The target is the CRISPR system Cms protein Csm2, from Bacteria.

Target sequence: MTGNALSLNKQANELGQYFAQGGERDRLSSSQIRNVLDKLQRMKSFDLTKLQLLRPLLAYAAGRHGGKVKELQKISDQAIQMVQNDQHFVNFKNFFEAIVAYHRYHGGK

Starting antibody Fv, the first template, numbered sequentially along each chain: VH: QVQLQQSGAELMKPGASVKISCKATGYDYIFYFMAWVKQRPGHGLEWIGEIFLGSGSTNYNEKFKGKATFTADTSSNTAYMQLSSLTSEDSAVYYCARSLTPQSLFSYWGQGTTLTVSS VL: DIQMTQTTSSLSASLGDRVTISCRASQDISNSLNWYQQKPDGTVKLLIYYASSLHSGVPSRFSGSGSGTDYSLTISNLEQEDIATYFCQQGYGDPATFGGGTKLEIK

Backbone model:
Amino acid sequence: MTGNALSLNKQANELGQYFAQGGERDRLSSSQIRNVLDKLQRMKSFDLTKLQLLRPLLAYAAGRHGGKVKELQKISDQAIQMVQNDQHFVNFKNFFEAIVAYHRYHGGK
Amino acid sequence: QVQLQQSGAELMKPGASVKISCKATGYDYIFYFMAWVKQRPGHGLEWIGEIFLGSGSTNYNEKFKGKATFTADTSSNTAYMQLSSLTSEDSAVYYCARSLTPQSLFSYWGQGTTLTVSS
Amino acid sequence: DIQMTQTTSSLSASLGDRVTISCRASQDISNSLNWYQQKPDGTVKLLIYYASSLHSGVPSRFSGSGSGTDYSLTISNLEQEDIATYFCQQGYGDPATFGGGTKLEIK
């Protein structure tokens, strides 16, 4: 897992803003990824099995909703594959949660 | 400030290979796709493909499979594109661009690298 | 592949004018349409993303509109620095594709 906290935060803000764009039909809603977000929030540390099982859940959400959910899925799936230890896991979790937080900040629902 | 600095112009003979570099400065790379784009005179812009810098995962435009190969060196924050079996059709300006999402939102572009292939 | 068409390849306009550049997609691209400016020196910058959202640092005289298959870039109060070629690009499909470009000149 590479990158620093400033870079992760800036990127999460840009993605959150992008995902909040568009009308109700076009924008990402948190309900579309709720299952993945809930499971990730409950993980307190790196668990390879639980983390790898988020990948099919993201793929299912992407297949069901398409569009911006699919874009989030592609980014997240690549990021999950980079996670090899607790430090990498914390960075990924913070990144994903920051995207969701900035999505809400920029007016997403 | 984020800048993408590409390697200099190349003059090559047909049949050779060339490797173009794209170094990101002023900003650590992270979860970004680096795209490569071709521009020939009288032609528009063609997306060659992209690489996710963290993982090295690639996606190529079918038109350029076998022609272009992407790599990255995370320690130097540099992406590379190798073009093989050069022909005059490969003469163009080549850009790298950092994209926020796959295949879209090319928010920062390199200055371009001119490749000339002539006998 | 999704084809992007800019039917106007070049435009001439006067300083202070309002110009509109059109872009048509071969299918509905759900507002996944971006606009780029390429200066004569080759420098490329993102102007508009997702059809109408202004990228950071871009002057407010630039605006984007459209939906479905038809999109437009509007430049109000044209300035000398706006001499450039303007490209649309769809990010809906794989591969990404660009329009042929519209070259803007000041007369």

Nothing here has been tested at the bench; the structures and the effects on binding are all a model's predictions.

## Design 1: heavy-chain I30F/F33R/F52W

The replacements I30F and F33R in CDR-H1 and F52W in CDR-H2 are together predicted to be strongly damaging, so the template stays as it is. In the template, heavy-chain Ile30 packs against target Leu8, Phe33 makes only slight contact with Ile75, and Phe52 lies against Gln78 and Met82. The new design has no reliable modelled pose, so its contacts cannot be read. Arg33 may be part of the problem, since it puts a charge near nonpolar Ile75, but the three replacements are not separated.

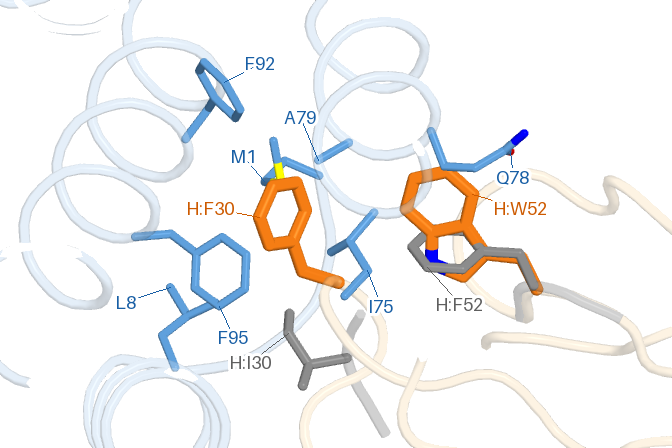
Heavy-chain I30F and F52W laid onto the earlier pose, with the old side chains in gray, the new ones in orange, and target residues including Leu8, Ile75, Gln78 and Phe95 in blue. These views use one predicted model apiece and draw its polar contacts as dashes; the text goes by what most predictions agree on, which may be fewer bonds.

## Design 2: heavy-chain L100I

This single replacement in CDR-H3 is predicted to be strongly damaging, and the template is kept. Leu100 packs on target Glu14 and Leu15. Ile100 has the same size and polarity, so the likely difference is side-chain shape: Ile branches closer to the backbone. Without a dependable pose for the new design, that remains an inference.

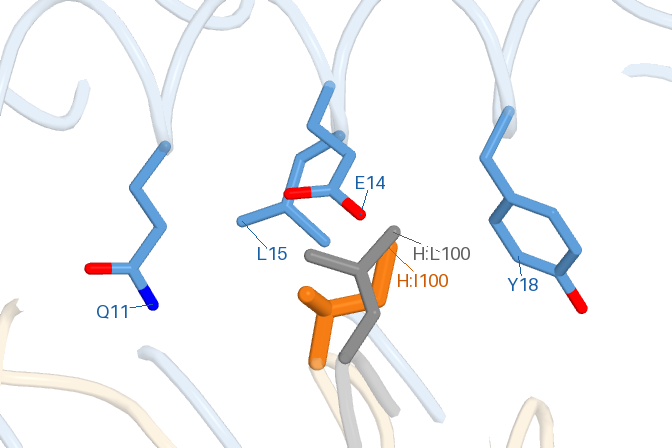
Heavy-chain L100I beside target Gln11, Glu14, Leu15 and Tyr18.

## Design 3: heavy-chain F31L/Y32P and light-chain S53T

Two CDR-H1 replacements and one in CDR-L2 are combined here, and the set is predicted to be strongly damaging. The template does not change. Its heavy-chain Phe31 packs among target Leu8, Ala79, Met82 and Phe95, while the Phe31 backbone hydrogen-bonds to Gln11. Tyr32 also packs on Gln11, and light-chain Ser53 hydrogen-bonds to Gln21. The new contacts cannot be resolved. Leu31 is smaller than Phe and has no aromatic ring, which may leave the nonpolar cluster less well filled, though any of the three could contribute.

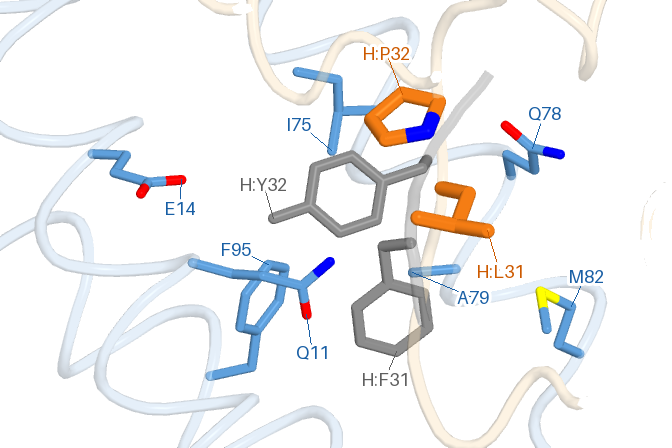
Heavy-chain F31L and Y32P, with target residues including Gln11, Ala79, Met82 and Phe95.

## Design 4: heavy-chain Y32D

Replacing Tyr32 with Asp in CDR-H1 is predicted to be advantageous, and this design becomes the template. Tyr32 packs on target Gln11; Asp32 hydrogen-bonds to it instead. A small, polar side chain plausibly suits this polar neighbor better than a bulky ring. Elsewhere in the heavy chain, Thr101 and Ser104 gain hydrogen bonds to Glu71, and Pro102 now reaches Ile75. Light-chain Tyr50 loses its hydrogen bond to Asp26.

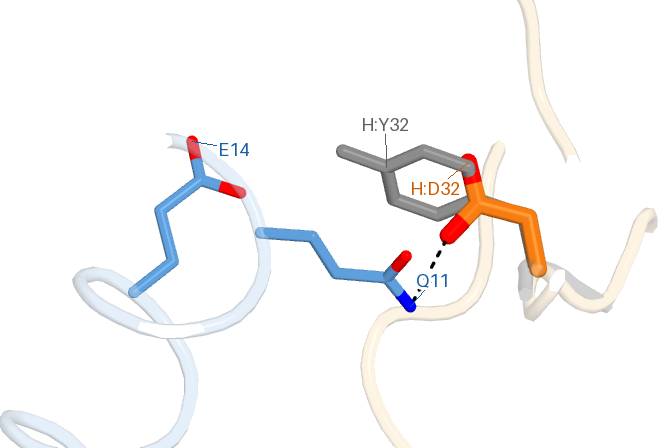
Heavy-chain Y32D beside target Gln11 and Glu14.

## Design 5: heavy-chain R98N/P102Y

Both replacements fall in CDR-H3, and together they are predicted to be strongly damaging; the Y32D template carries on. In it, Arg98 forms a salt bridge with target Glu14, and Pro102 packs on Lys74 and Ile75. Asn98 is neutral and cannot form that salt bridge, a probable part of the loss. How Tyr102 sits is unknown, because the model settles on no trustworthy pose, and the two effects cannot be divided.

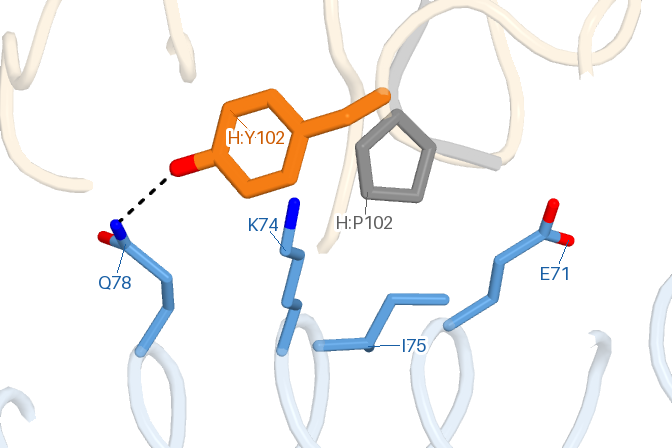
Heavy-chain P102Y near target Glu71, Lys74, Ile75 and Gln78.

## Design 6: heavy-chain I30E/F33Y and light-chain S32R

This set, two replacements in CDR-H1 and one in CDR-L1, is predicted to be advantageous and is carried forward as the template. Light-chain Ser32 has no steady target contact, whereas Arg32 forms salt bridges with target Asp26 and Glu71 and packs on Lys68. Heavy-chain Ile30 packs on Thr2, Gly3 and Leu8; Glu30 moves to Met1 and Met82. Tyr33, like Phe33, makes only light contact around Ile75 and Gln78. Heavy-chain Thr101 and Ser104 give up their contacts with Glu71. The positive charge of Arg32 between acidic residues is the clearest likely gain, but no design isolates it.

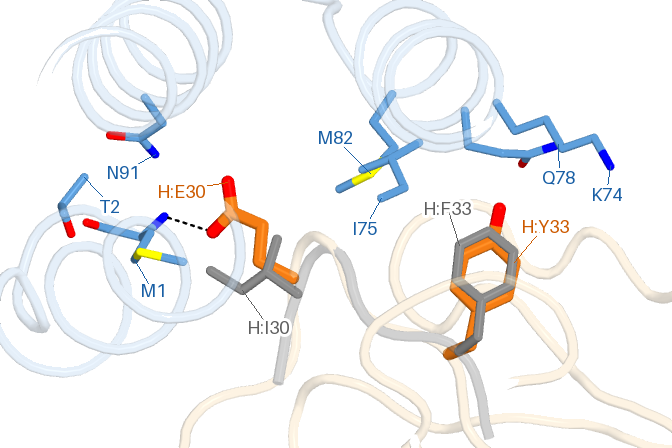
Heavy-chain I30E and F33Y, with target residues including Met1, Ile75, Gln78 and Met82.

## Design 7: heavy-chain E30T/S55L

One replacement is in CDR-H1 and the other in CDR-H2. The pair is predicted to be advantageous, and the design becomes the template. Ser55 hydrogen-bonds to target Gln78; Leu55 trades that for packing on Gln78, Gln81 and Met82. Thr30 keeps the contact with Met82 that Glu30 has, but not the one with Met1. Tyr33 now packs on Ile75 and Gln78 and hydrogen-bonds to Gln78. The larger nonpolar surface of Leu55 probably helps, although the share owed to each replacement is unknown.

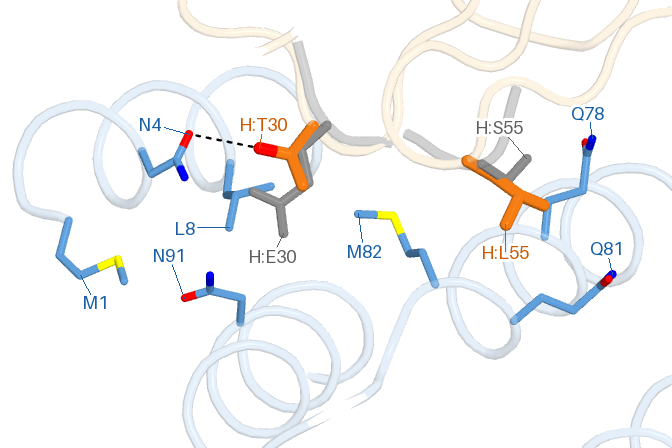
Heavy-chain E30T and S55L, with target residues including Met1, Gln78, Gln81 and Met82.

## Design 8: heavy-chain T30E/L100I

With Glu returned to position 30 in CDR-H1 and Ile placed at 100 in CDR-H3, the design is predicted to be damaging, and the template holds. Thr30 packs on target Met82, while the Glu30 side chain hydrogen-bonds to the backbone of Gly3. Ile100 still packs on Glu14 and Leu15, as Leu100 does. Gln103 gains contact with Glu71, and Pro102 loses Ile75. These modest shifts do not clearly explain the result or assign it to either replacement.

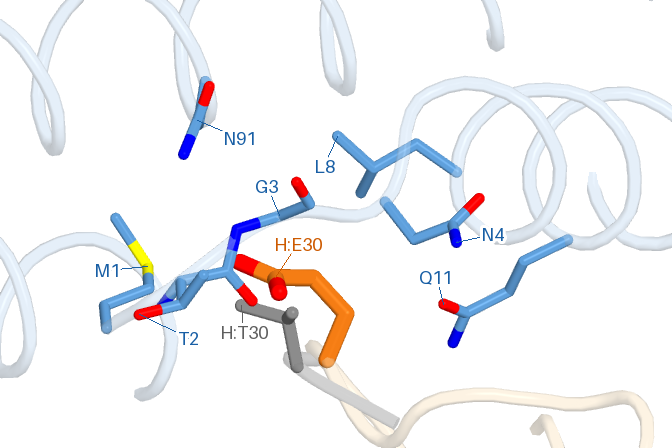
Heavy-chain T30E, with target residues including Met1, Gly3, Leu8 and Asn91.

## Design 9: heavy-chain F31L/L100I/L105V

This combination of one CDR-H1 and two CDR-H3 replacements is predicted to be strongly damaging. The template is retained. Its Phe31 packs on target Leu8, Ala79, Met82, Asn91, Phe92 and Phe95. Leu31 keeps Leu8, Met82, Phe95 and the backbone hydrogen bond to Gln11, and adds Met1, but loses the rest. Ile100 shifts from Glu14 toward Tyr18, and Val105 only grazes Tyr18, where Leu105 packs. Smaller side chains at 31 and 105 probably cover less of the target, with the individual costs unresolved.

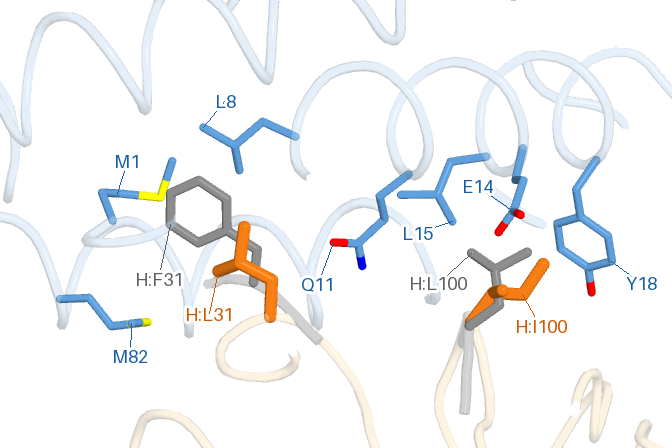
Heavy-chain F31L and L100I, with target residues including Leu8, Glu14, Leu15 and Met82.

## Design 10: heavy-chain L100I

Tested alone in the current template, this CDR-H3 replacement is predicted to be damaging, though less severely than in the starting antibody. The template remains unchanged. Leu100 packs on target Glu14 and Leu15; Ile100 keeps only Leu15. Contacts from Thr30 to Met82 and from Phe31 to Asn91 also disappear. As size and polarity barely change, side-chain shape is again the likely cause.

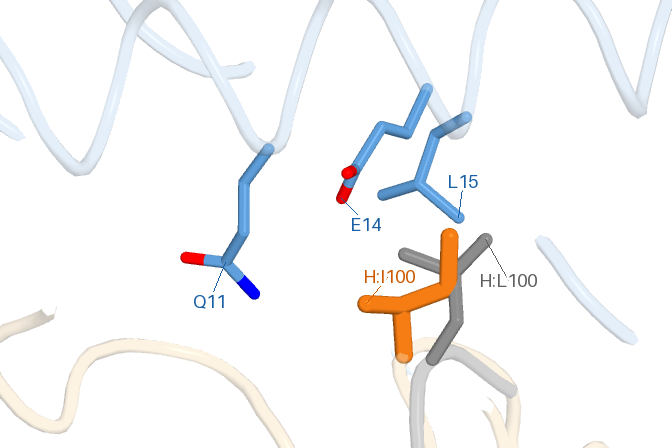
Heavy-chain L100I beside target Gln11, Glu14 and Leu15.

## Design 11: heavy-chain F31L

On its own, this CDR-H1 replacement is predicted to be strongly damaging, and it is not carried forward. Leu31 still packs on target Leu8, Ala79 and Phe95, and touches Met1, but it loses Met82, Asn91, Phe92 and the backbone hydrogen bond to Gln11. Thr30, Tyr33 and Phe52 each lose a contact too. The smaller side chain, without an aromatic ring, is probably a poor substitute in this largely nonpolar site.

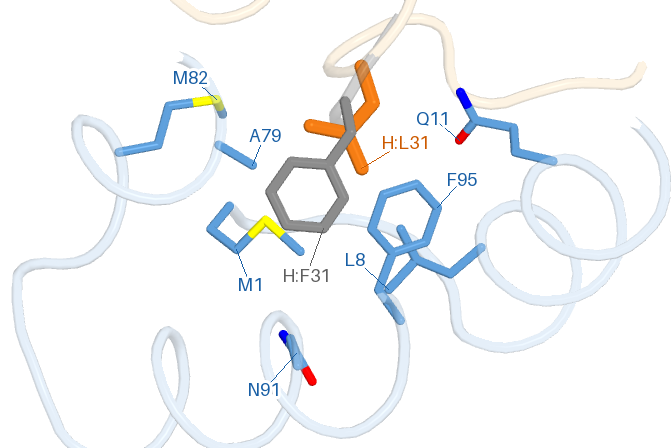
Heavy-chain F31L, with target residues including Leu8, Gln11, Met82 and Phe95.

## Design 12: heavy-chain F31N

Asn at the same CDR-H1 position is also predicted to be strongly damaging, leaving the template in place. Asn31 retains the backbone hydrogen bond to target Gln11 and packs on Met1 and Met82, but gives up Leu8, Ala79, Asn91, Phe92 and Phe95. A small polar side chain likely suits these mostly nonpolar neighbors badly, and the surviving backbone bond does not compensate.

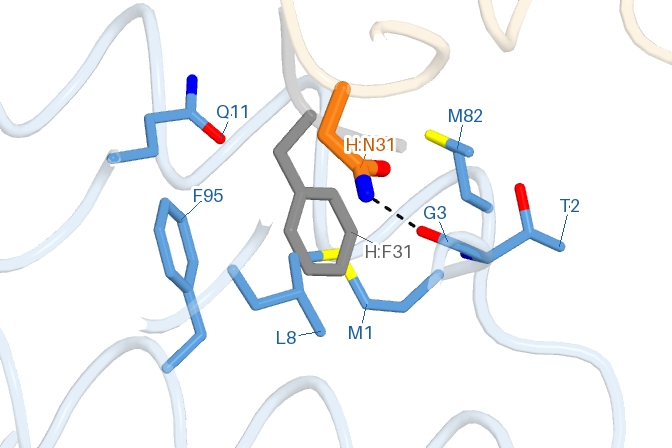
Heavy-chain F31N, with target residues including Met1, Leu8, Gln11 and Phe95.

## Design 13: heavy-chain S57D/L100I

This pairing of a CDR-H2 and a CDR-H3 replacement is predicted to be damaging; the template stands. Ser57 hydrogen-bonds to target Gln78, whereas Asp57 scarcely meets it. Ile100 keeps Glu14 and Leu15, yet contacts from Phe31 to Asn91, Phe52 to Ala79 and Leu105 to Tyr18 are lost. L100I is already predicted to be damaging alone, so any added cost from Asp57 is uncertain.

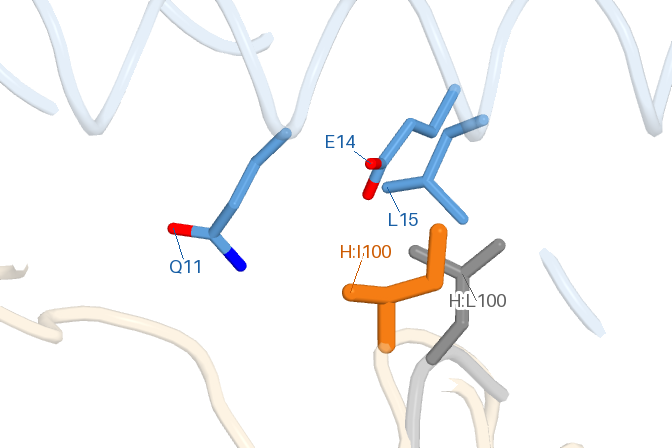
Heavy-chain L100I beside target Gln11, Glu14 and Leu15.

## Design 14: heavy-chain S57D and light-chain S30Y

Asp57 in CDR-H2, now joined by Tyr30 in CDR-L1, is predicted to be damaging, and the template is not replaced. Here Asp57 does hydrogen-bond to target Gln78, just as Ser57 does. Light-chain Tyr30 makes no more of Asp26 than Ser30 does. Heavy-chain Thr30 and Phe31 gain Met1, while Leu55 loses Gln78. The contacts do not account well for the outcome, and neither replacement can be singled out.

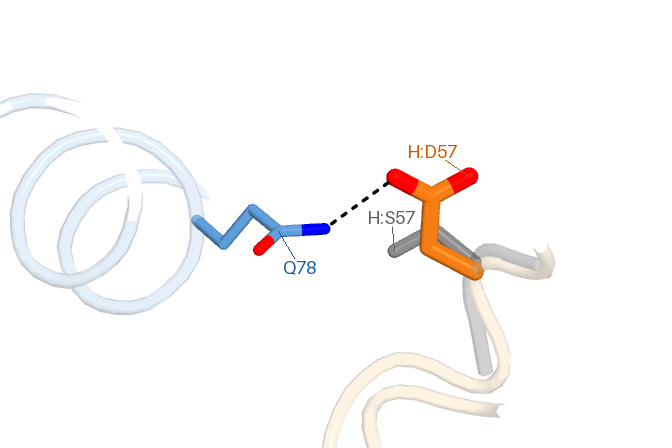
Heavy-chain S57D beside target Gln78.

## Design 15: heavy-chain F31L/L100I and light-chain S53N

These replacements in CDR-H1, CDR-H3 and CDR-L2 are together predicted to be strongly damaging, and the template is unchanged. Light-chain Ser53 hydrogen-bonds to target Gln21 in the template; whether Asn53 can do so is unclear, as no credible pose emerges. F31L alone is already predicted to be strongly damaging, which could explain most of the loss.

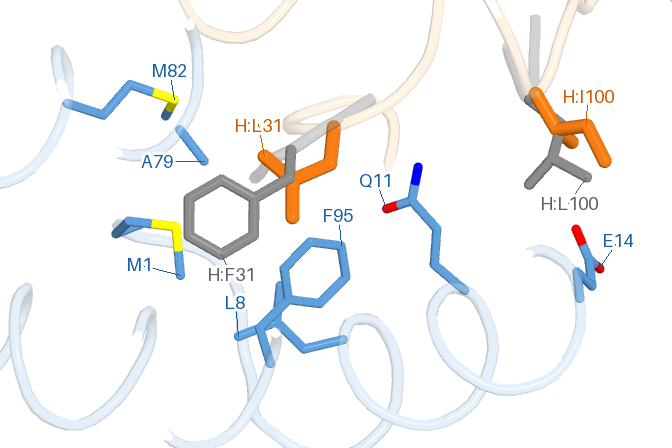
Heavy-chain F31L and L100I, with target residues including Leu8, Glu14, Met82 and Phe95.

## What Csm2 wants from a binder

The best design overall is Design 7, predicted to be far better than the starting antibody. It differs by heavy-chain I30T/Y32D/F33Y/S55L and light-chain S32R.

Final design: VH: QVQLQQSGAELMKPGASVKISCKATGYDYTFDYMAWVKQRPGHGLEWIGEIFLGLGSTNYNEKFKGKATFTADTSSNTAYMQLSSLTSEDSAVYYCARSLTPQSLFSYWGQGTTLTVSS VL: DIQMTQTTSSLSASLGDRVTISCRASQDISNRLNWYQQKPDGTVKLLIYYASSLHSGVPSRFSGSGSGTDYSLTISNLEQEDIATYFCQQGYGDPATFGGGTKLEIK

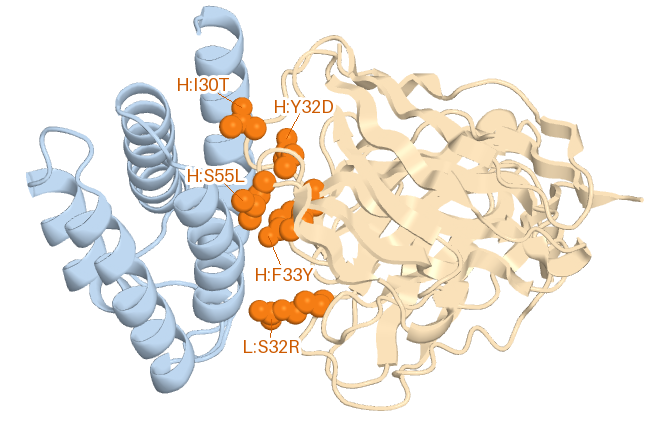
The whole final complex, with the target in pale blue, the binder in pale orange, and the side chains that differ from the start as orange spheres.

The predictions favor, above all, an aromatic Phe at heavy-chain 31, set among target Leu8, Ala79, Met82, Phe92 and Phe95. Leu and Asn are each strongly damaging there on their own. Heavy-chain 100 calls for Leu against Glu14 and Leu15; Ile is damaging alone in both templates tried.

At heavy-chain 32, Asp is advantageous alone, but the final pose shows no steady target contact from it, so its hydrogen bond to Gln11 is an uncertain explanation. Leu55, packed on Gln78, Gln81 and Met82, and Tyr33, beside Ile75 and Gln78, both belong to advantageous combinations, as does Thr30. Position 30 is less clear: Glu appears in both an advantageous and a damaging set.

Charge matters at the edge of the site. Light-chain Arg32 meets acidic Asp26 and Glu71, and heavy-chain Arg98 meets Glu14; keeping both positive is the sensible default, though neither is tested alone. Ser57 and Pro102 in the heavy chain and Ser53 in the light chain are also best left as they are, with the caution that their replacements were tried only in combinations. What the predictions advise against most firmly is shrinking Phe31 or reshaping Leu100.